Student: A phenylalanine sits on a helix at this site, among greasy neighbors and lysines. Our target is vacuolar proton pump subunit H from Citrus: MHKDPLFWRDNITNFEENDFQILRVLLTILDTSSDPRALAVACFDLSQFIQYHPAGRVIVTDLKAKERVMKLMNHENTEVTKSALLCIQRLFLGAKYTSFLQA

The starting minibinder is: SDEIIDAFERFVKVVVRKIEDPEVVREIRELYREALRKIEDVSDDDEIKMIIINTGIDIVLLILDNTPKDKEVRRVAAKALIELLDALQQ

Predicted complex (target, then binder):
């Protein structure tokens, strides 16, 4: 998990390589992992991709991320649920809402 | 008067009905009233949706922080938010 905004800004184009392979790995983690930390990290990384890629919300929506993240809103681990809620915020609002997530 | 605002009201009613703590209910209703005040001066539906989504998420976060052991309340709040989000995507 990379919390450095400069990392995301400087490396966002690497996420486009191989038909968005990195994003597809994150979505696979959301589908298959039983590790709350891995789930929370995957939600965070998706939300950062949406923030820093000009078409991020459209790309992630086309990959069916909304359905996966919304399932995690019912997760028993609160950190997973909170991460899913913040990811949902960006999925529905896009980059306009990024300032509230930098707390 | 708007379908968007009606969906928001339904969300708030559903979650408030499940909350036993009157202090939490009061905080939820205050968040709701503040959102309605912001919407009053706004004509853009996308901006109205943004205010409603932000408020809905804040309400669920408040519920998670104040009822951490009540799985049924958490399930109802999450489901209600999902239904609100679905209604706003039209």
């Amino acid at each position: 998990m990379h919390k450095d905004p400069l990392f995301w800004r400087d490396n966002i184009t690497n996420f486009e390589e191989n038909d968005f392979q990195i994003l597809r790995v994150l979505l696979t983690i959301l589908d298959t992992s039983s590790d709350p930390r891995a789930l929370a990290v995957a939600c965070f990384d998706l939300s950062q991709f949406i923030q820093y890629h000009p078409a991020g919300r459209v790309i992630v929506t086309d990959l069916k991320a909304k359905e996966r993240v919304m399932k995690l809103m019912n997760h028993e681990n609160t950190e997973v649920t909170k991460s899913a809620l913040l990811c949902i915020q960006r999925l529905f609002l896009g980059a306009k809402y990024t300032s509230f997530l930098q707390a | 008067s708007d379908e968007i605002i009606d969906a928001f009201e339904r969300f708030v009613k559903v979650v408030v009905r499940k909350i036993e703590d009157p202090e939490v209910v009061r905080e939820i209703r205050e968040l709701y009233r503040e959102a309605l005040r912001k919407i009053e001066d706004v004509s853009d539906d996308d901006e109205i949706k943004m205010i409603i989504i932000n408020t809905g998420i804040d309400i669920v976060l408040l519920i998670l922080d104040n009822t951490p052991k009540d799985k049924e309340v958490r399930r109802v709040a999450a489901k209600a938010l999902i239904e609100l989000l679905d209604a706003l995507q039209q």

How do they meet?

Tutor: Every structure and outcome here comes from prediction, with nothing measured in an experiment. The binder's third and fourth helices cover that residue, the target's Phe92, along with its Met70, Met73, Leu85 and Leu93. Each variant swaps binder residues in the template, the best design so far.

Student: What happens with D65E and D86W?

Tutor: The pair is predicted to be neutral. The binder's Asp65 forms a salt bridge with the target's Lys82, which Glu65 only grazes, while Trp86 covers the target's Met70 better than Asp86 does. Loss and gain may cancel.

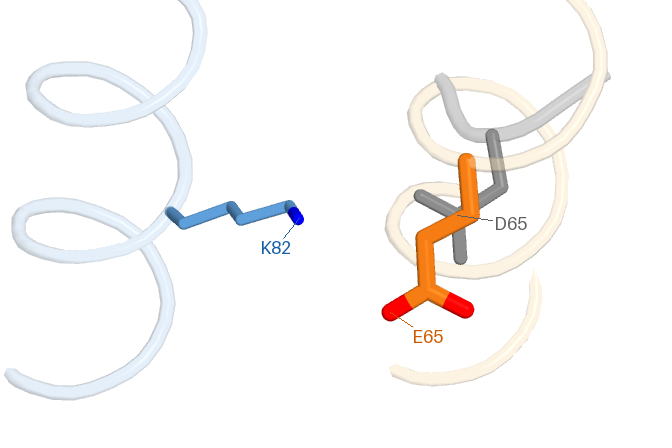
D65E beside the target's Lys82, with the old side chain gray, the new one orange and target residues blue. These views use one predicted model apiece and draw its polar contacts as dashes; the description keeps to bonds found in a majority of the models.

Student: And M50Y?

Tutor: It is predicted to be harmless, but no help. Tyrosine keeps methionine's contacts with the target's Leu93 and Tyr97 and also reaches Phe100 and Leu101. Touching more surface evidently isn't enough.

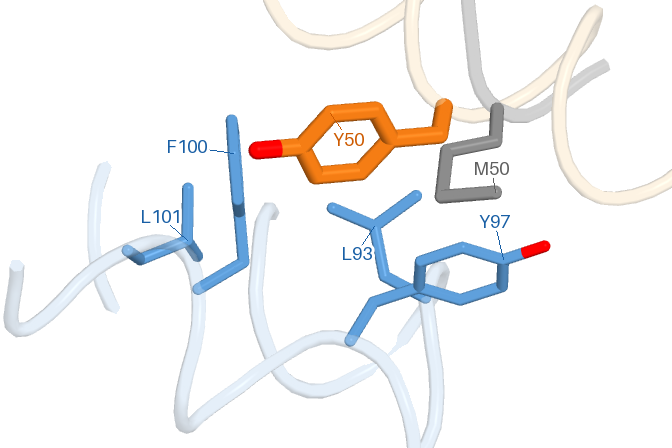
M50Y with the target's Leu93, Tyr97, Phe100 and Leu101.

Student: What about L85W?

Tutor: That is predicted to impair binding. The binder's Leu85 rests against the target's Phe92, and with tryptophan the complex cannot be placed reliably. The double ring is probably too bulky.

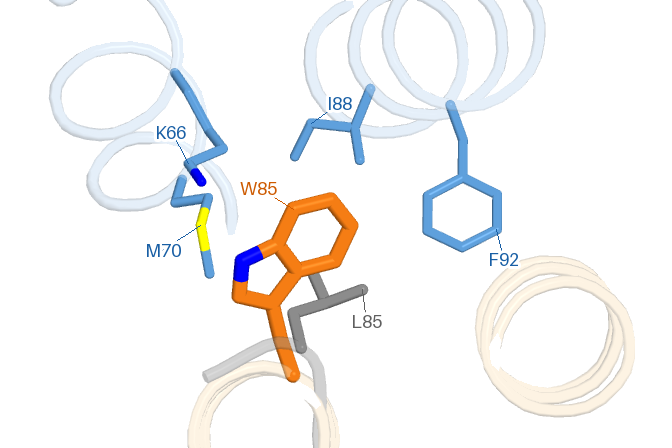
L85W near the target's Lys66, Met70, Ile88 and Phe92.

Student: How does D86R fare?

Tutor: The calculation favors it. Aspartate hardly reaches the target's Met70, whereas arginine lies against it and forms a salt bridge with the target's Glu67. A long, positive side chain seems to suit a greasy spot beside an acid. Arg86 joins the template.

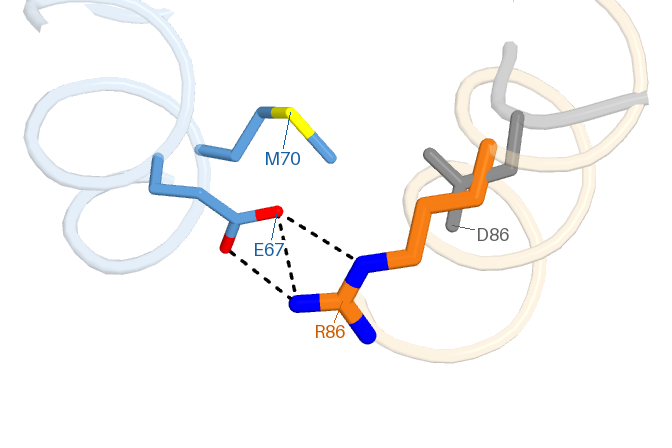
D86R with the target's Glu67 and Met70.

Student: Suppose we combine I51V and R86F.

Tutor: That variant is inferior by the score. Binder position 51 has no lasting target contact either way. Phe86 still covers the target's Met70 but cannot pair with Glu67, the likelier cause of the drop.

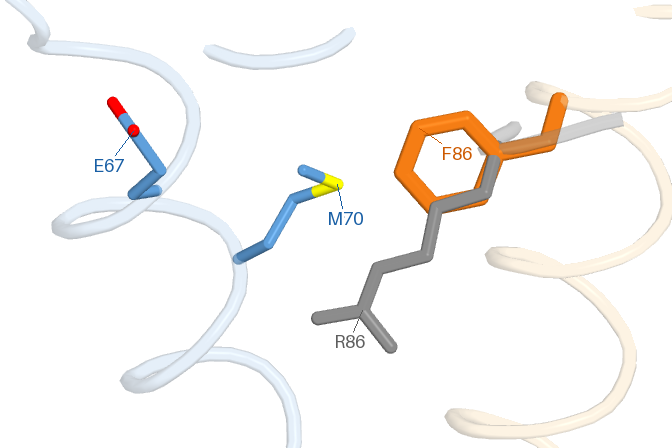
R86F with the target's Glu67 and Met70.

Student: What do L64I and D65E do together?

Tutor: They are predicted to be neutral. The binder's Leu64 sits against the target's Thr81, which isoleucine merely brushes, and this time Glu65 keeps the bridge to the target's Lys82. The binder's Arg74 loses hydrogen bonds at no apparent cost. The template stays.

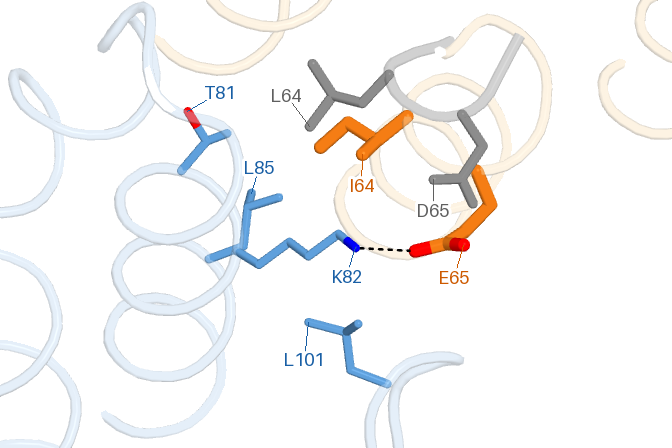
L64I and D65E with the target's Thr81, Lys82, Leu85 and Leu101.

Student: And I53F with L81Y?

Tutor: They are predicted to be highly deleterious, and no trustworthy arrangement emerges. In the template, Ile53 meets the target's Phe92 and Leu93, and Leu81 meets its Met73. Either new ring might crowd the interface.

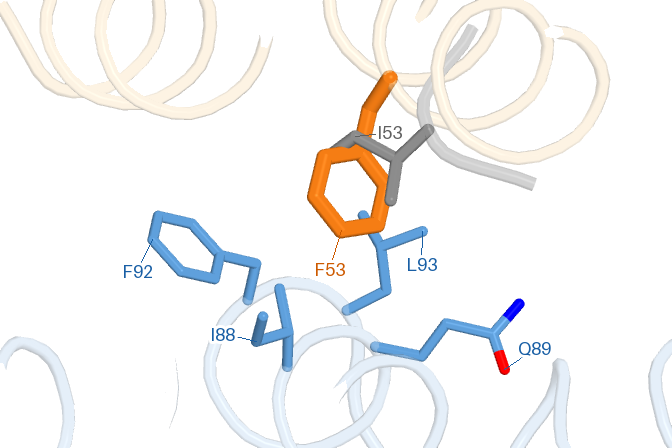
I53F near the target's Ile88, Gln89, Phe92 and Leu93.

Student: What about M50E plus L61W?

Tutor: This pair is predicted to improve binding. The binder's Leu61 touches the target's Leu85, while tryptophan spreads across Lys82, Phe100 and Leu101 too. Glu50 keeps methionine's contact with the target's Leu93 and regains Tyr97. The broad ring plausibly helps, though neither swap is tested alone. Both enter the template.

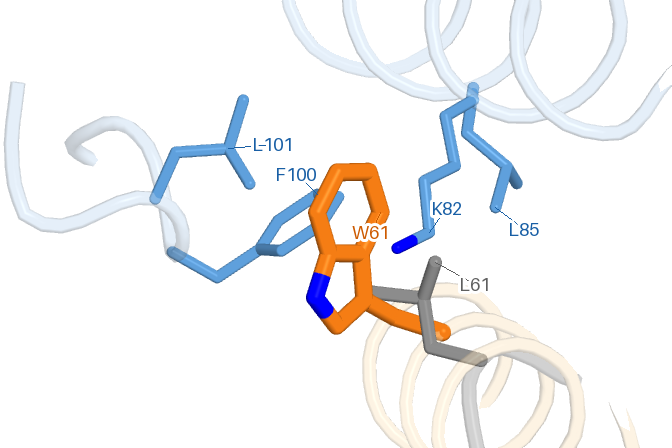
L61W with the target's Lys82, Leu85, Phe100 and Leu101.

Student: How about W61F and R74W?

Tutor: The calculation strongly disfavors them. Phe61 loses the target's Lys82 and Phe100. Trp74 still touches the target's Thr78, but gives up arginine's hydrogen bonds to Thr78, Thr81 and the Glu76 backbone. Either loss could matter.

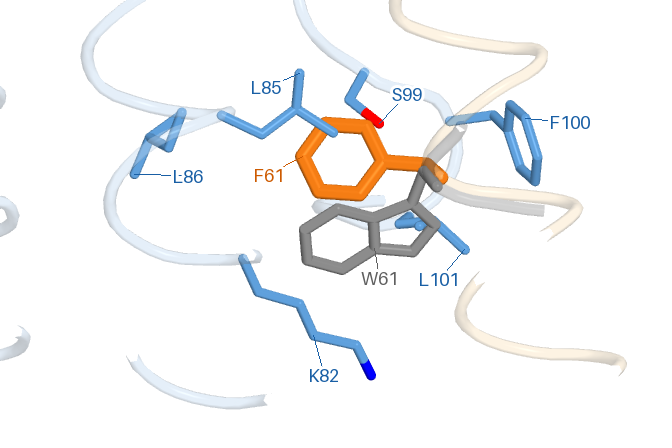
W61F with the target's Lys82, Leu85, Leu86, Ser99, Phe100 and Leu101.

Student: What does L85W do in this template?

Tutor: It is predicted to be very harmful. The binder's leucine now nestles among the target's Met70, Ile88 and Phe92, and tryptophan again leaves the placement uncertain, consistent with a tight space.

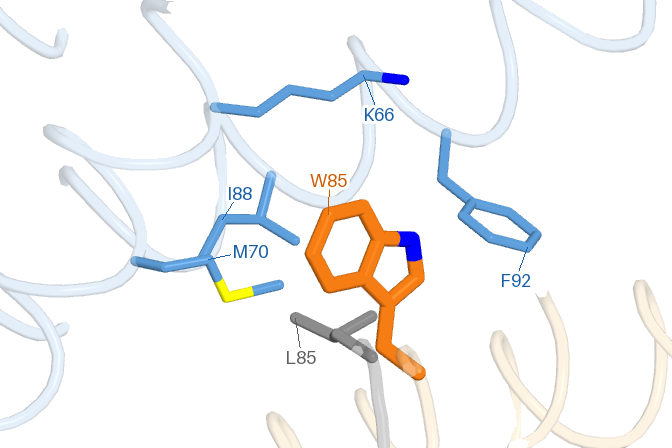
L85W in the updated template, near the target's Lys66, Met70, Ile88 and Phe92.

Student: And E50F with W61I?

Tutor: They are inferior by the score. Phe50 meets the target's Leu93 and Tyr97 just as glutamate does, but Ile61 only skims the target's Leu85 and loses tryptophan's other partners. That shrunken contact is the more obvious suspect.

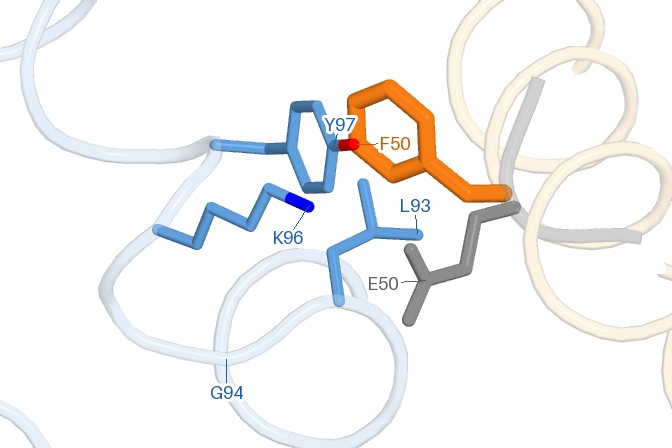
E50F with the target's Leu93, Gly94, Lys96 and Tyr97.

Student: What comes of A78G, K79S and L81A?

Tutor: The trio is predicted to be beneficial. Ser79 hydrogen-bonds to the target's Asn74, which lysine scarcely touches. Gly78 loosens alanine's contact with the target's Met73, and Ala81, like the leucine, only grazes it. Elsewhere, the binder's Leu85 gains Met73, and its Glu50 bonds to the target's Gly94 backbone. Smaller side chains may let the helix settle better, but the credit can't be divided. All three are carried forward.

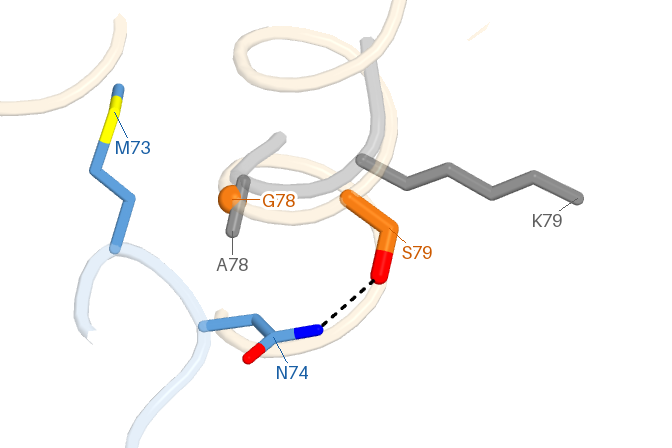
A78G and K79S with the target's Met73 and Asn74.

Student: What if we make I53L, R86H and Q89G?

Tutor: That is predicted to impair binding severely. Leu53 retains the target's Phe92 and Leu93, but His86 keeps Met70 without the Glu67 bridge, and Gly89 gives up glutamine's contact with Phe92. Glycine may also weaken the helix, so several causes are possible.

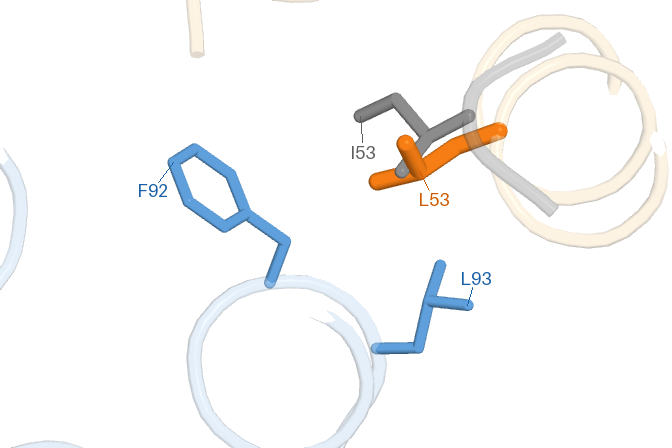
I53L with the target's Phe92 and Leu93.

Student: And W61H with R74Y?

Tutor: This variant is far inferior by the score. In this template Trp61 lies on the target's Lys82 and Leu85, and histidine keeps only Leu85. Tyr74 touches the target's Thr78 as arginine does, but lacks the charge. The effects can't be separated.

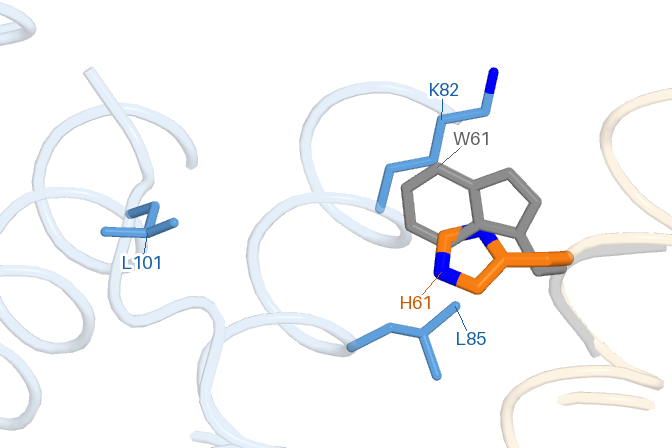
W61H with the target's Lys82, Leu85 and Leu101.

Student: How do G56A and W61M compare?

Tutor: They are predicted to be neutral, so the template stands. Binder position 56 stays clear of the target, while Met61 preserves contact with the target's Lys82 and Leu85. Reaching both may matter more than having a ring.

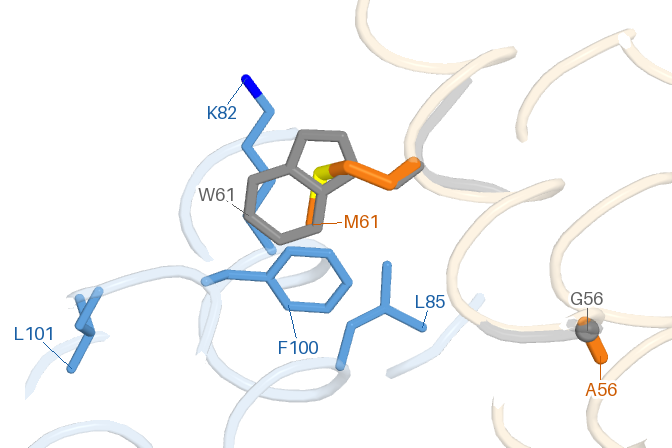
W61M and G56A with the target's Lys82, Leu85, Phe100 and Leu101.

Student: What about I53M alone?

Tutor: The calculation disfavors it. Methionine touches the target's Phe92 and Leu93 as isoleucine does, so those contacts don't explain it. The binder's Asn54 gains a hydrogen bond, but its Glu50 loses one and its Ile57 leaves the target's Ile88, suggesting a shifted helix.

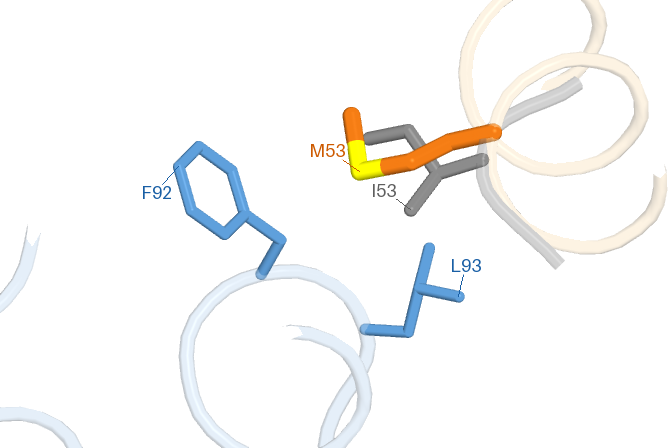
I53M with the target's Phe92 and Leu93.

Student: And L85I?

Tutor: It is predicted to be harmful. Isoleucine keeps the target's Met70, Met73 and Phe92 but misses Ile88, and the binder's Glu50 loses its bond to the target's Gly94. Branching nearer the backbone seems to fit less well.

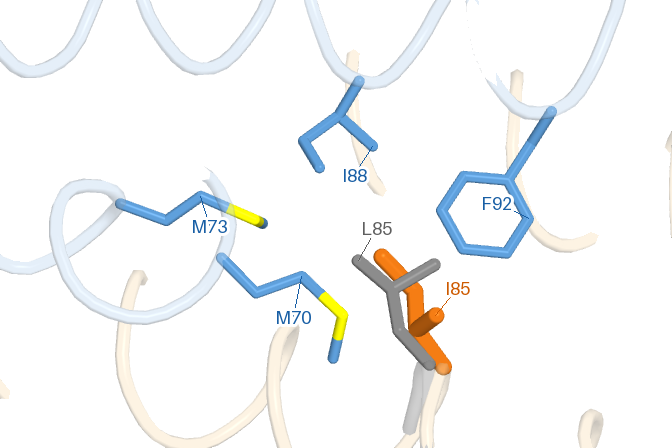
L85I with the target's Met70, Met73, Ile88 and Phe92.

Student: Which design comes out best overall?

Tutor: The template carrying M50E, L61W, A78G, K79S, L81A and D86R. It is far superior to the start by the score, with a confidently predicted interface: SDEIIDAFERFVKVVVRKIEDPEVVREIRELYREALRKIEDVSDDDEIKEIIINTGIDIVWLILDNTPKDKEVRRVAGSAAIELLRALQQ

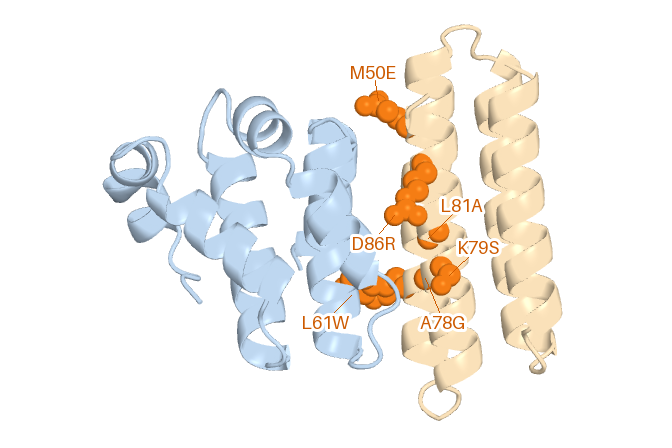
The final complex, with the target pale blue, the binder pale orange and side chains that differ from the start as orange spheres.

Student: So what does this target want from a binder?

Tutor: The predictions favor closely fitted hydrophobic side chains in the middle: leucine at binder position 85 among the target's Met70, Met73, Ile88 and Phe92, and isoleucine at 53 against its Phe92 and Leu93. The binder's Ile57, Val60 and Ile82 extend that surface, though they are never varied. Binder position 61 suits a side chain spanning the target's Lys82 and Leu85, such as tryptophan or methionine.

Around the edge, they favor arginine at binder position 86 for the target's Glu67 and, as a group, small residues at 78, 79 and 81, with Ser79 bonding to the target's Asn74. Either acid is tolerated at binder position 65, facing the target's Lys82, and position 50 appears permissive.

They argue against tryptophan or isoleucine at binder position 85, methionine at 53, and losing the charge at 86. Rings at 53, 74 and 81 also look risky, although each appears only alongside another swap.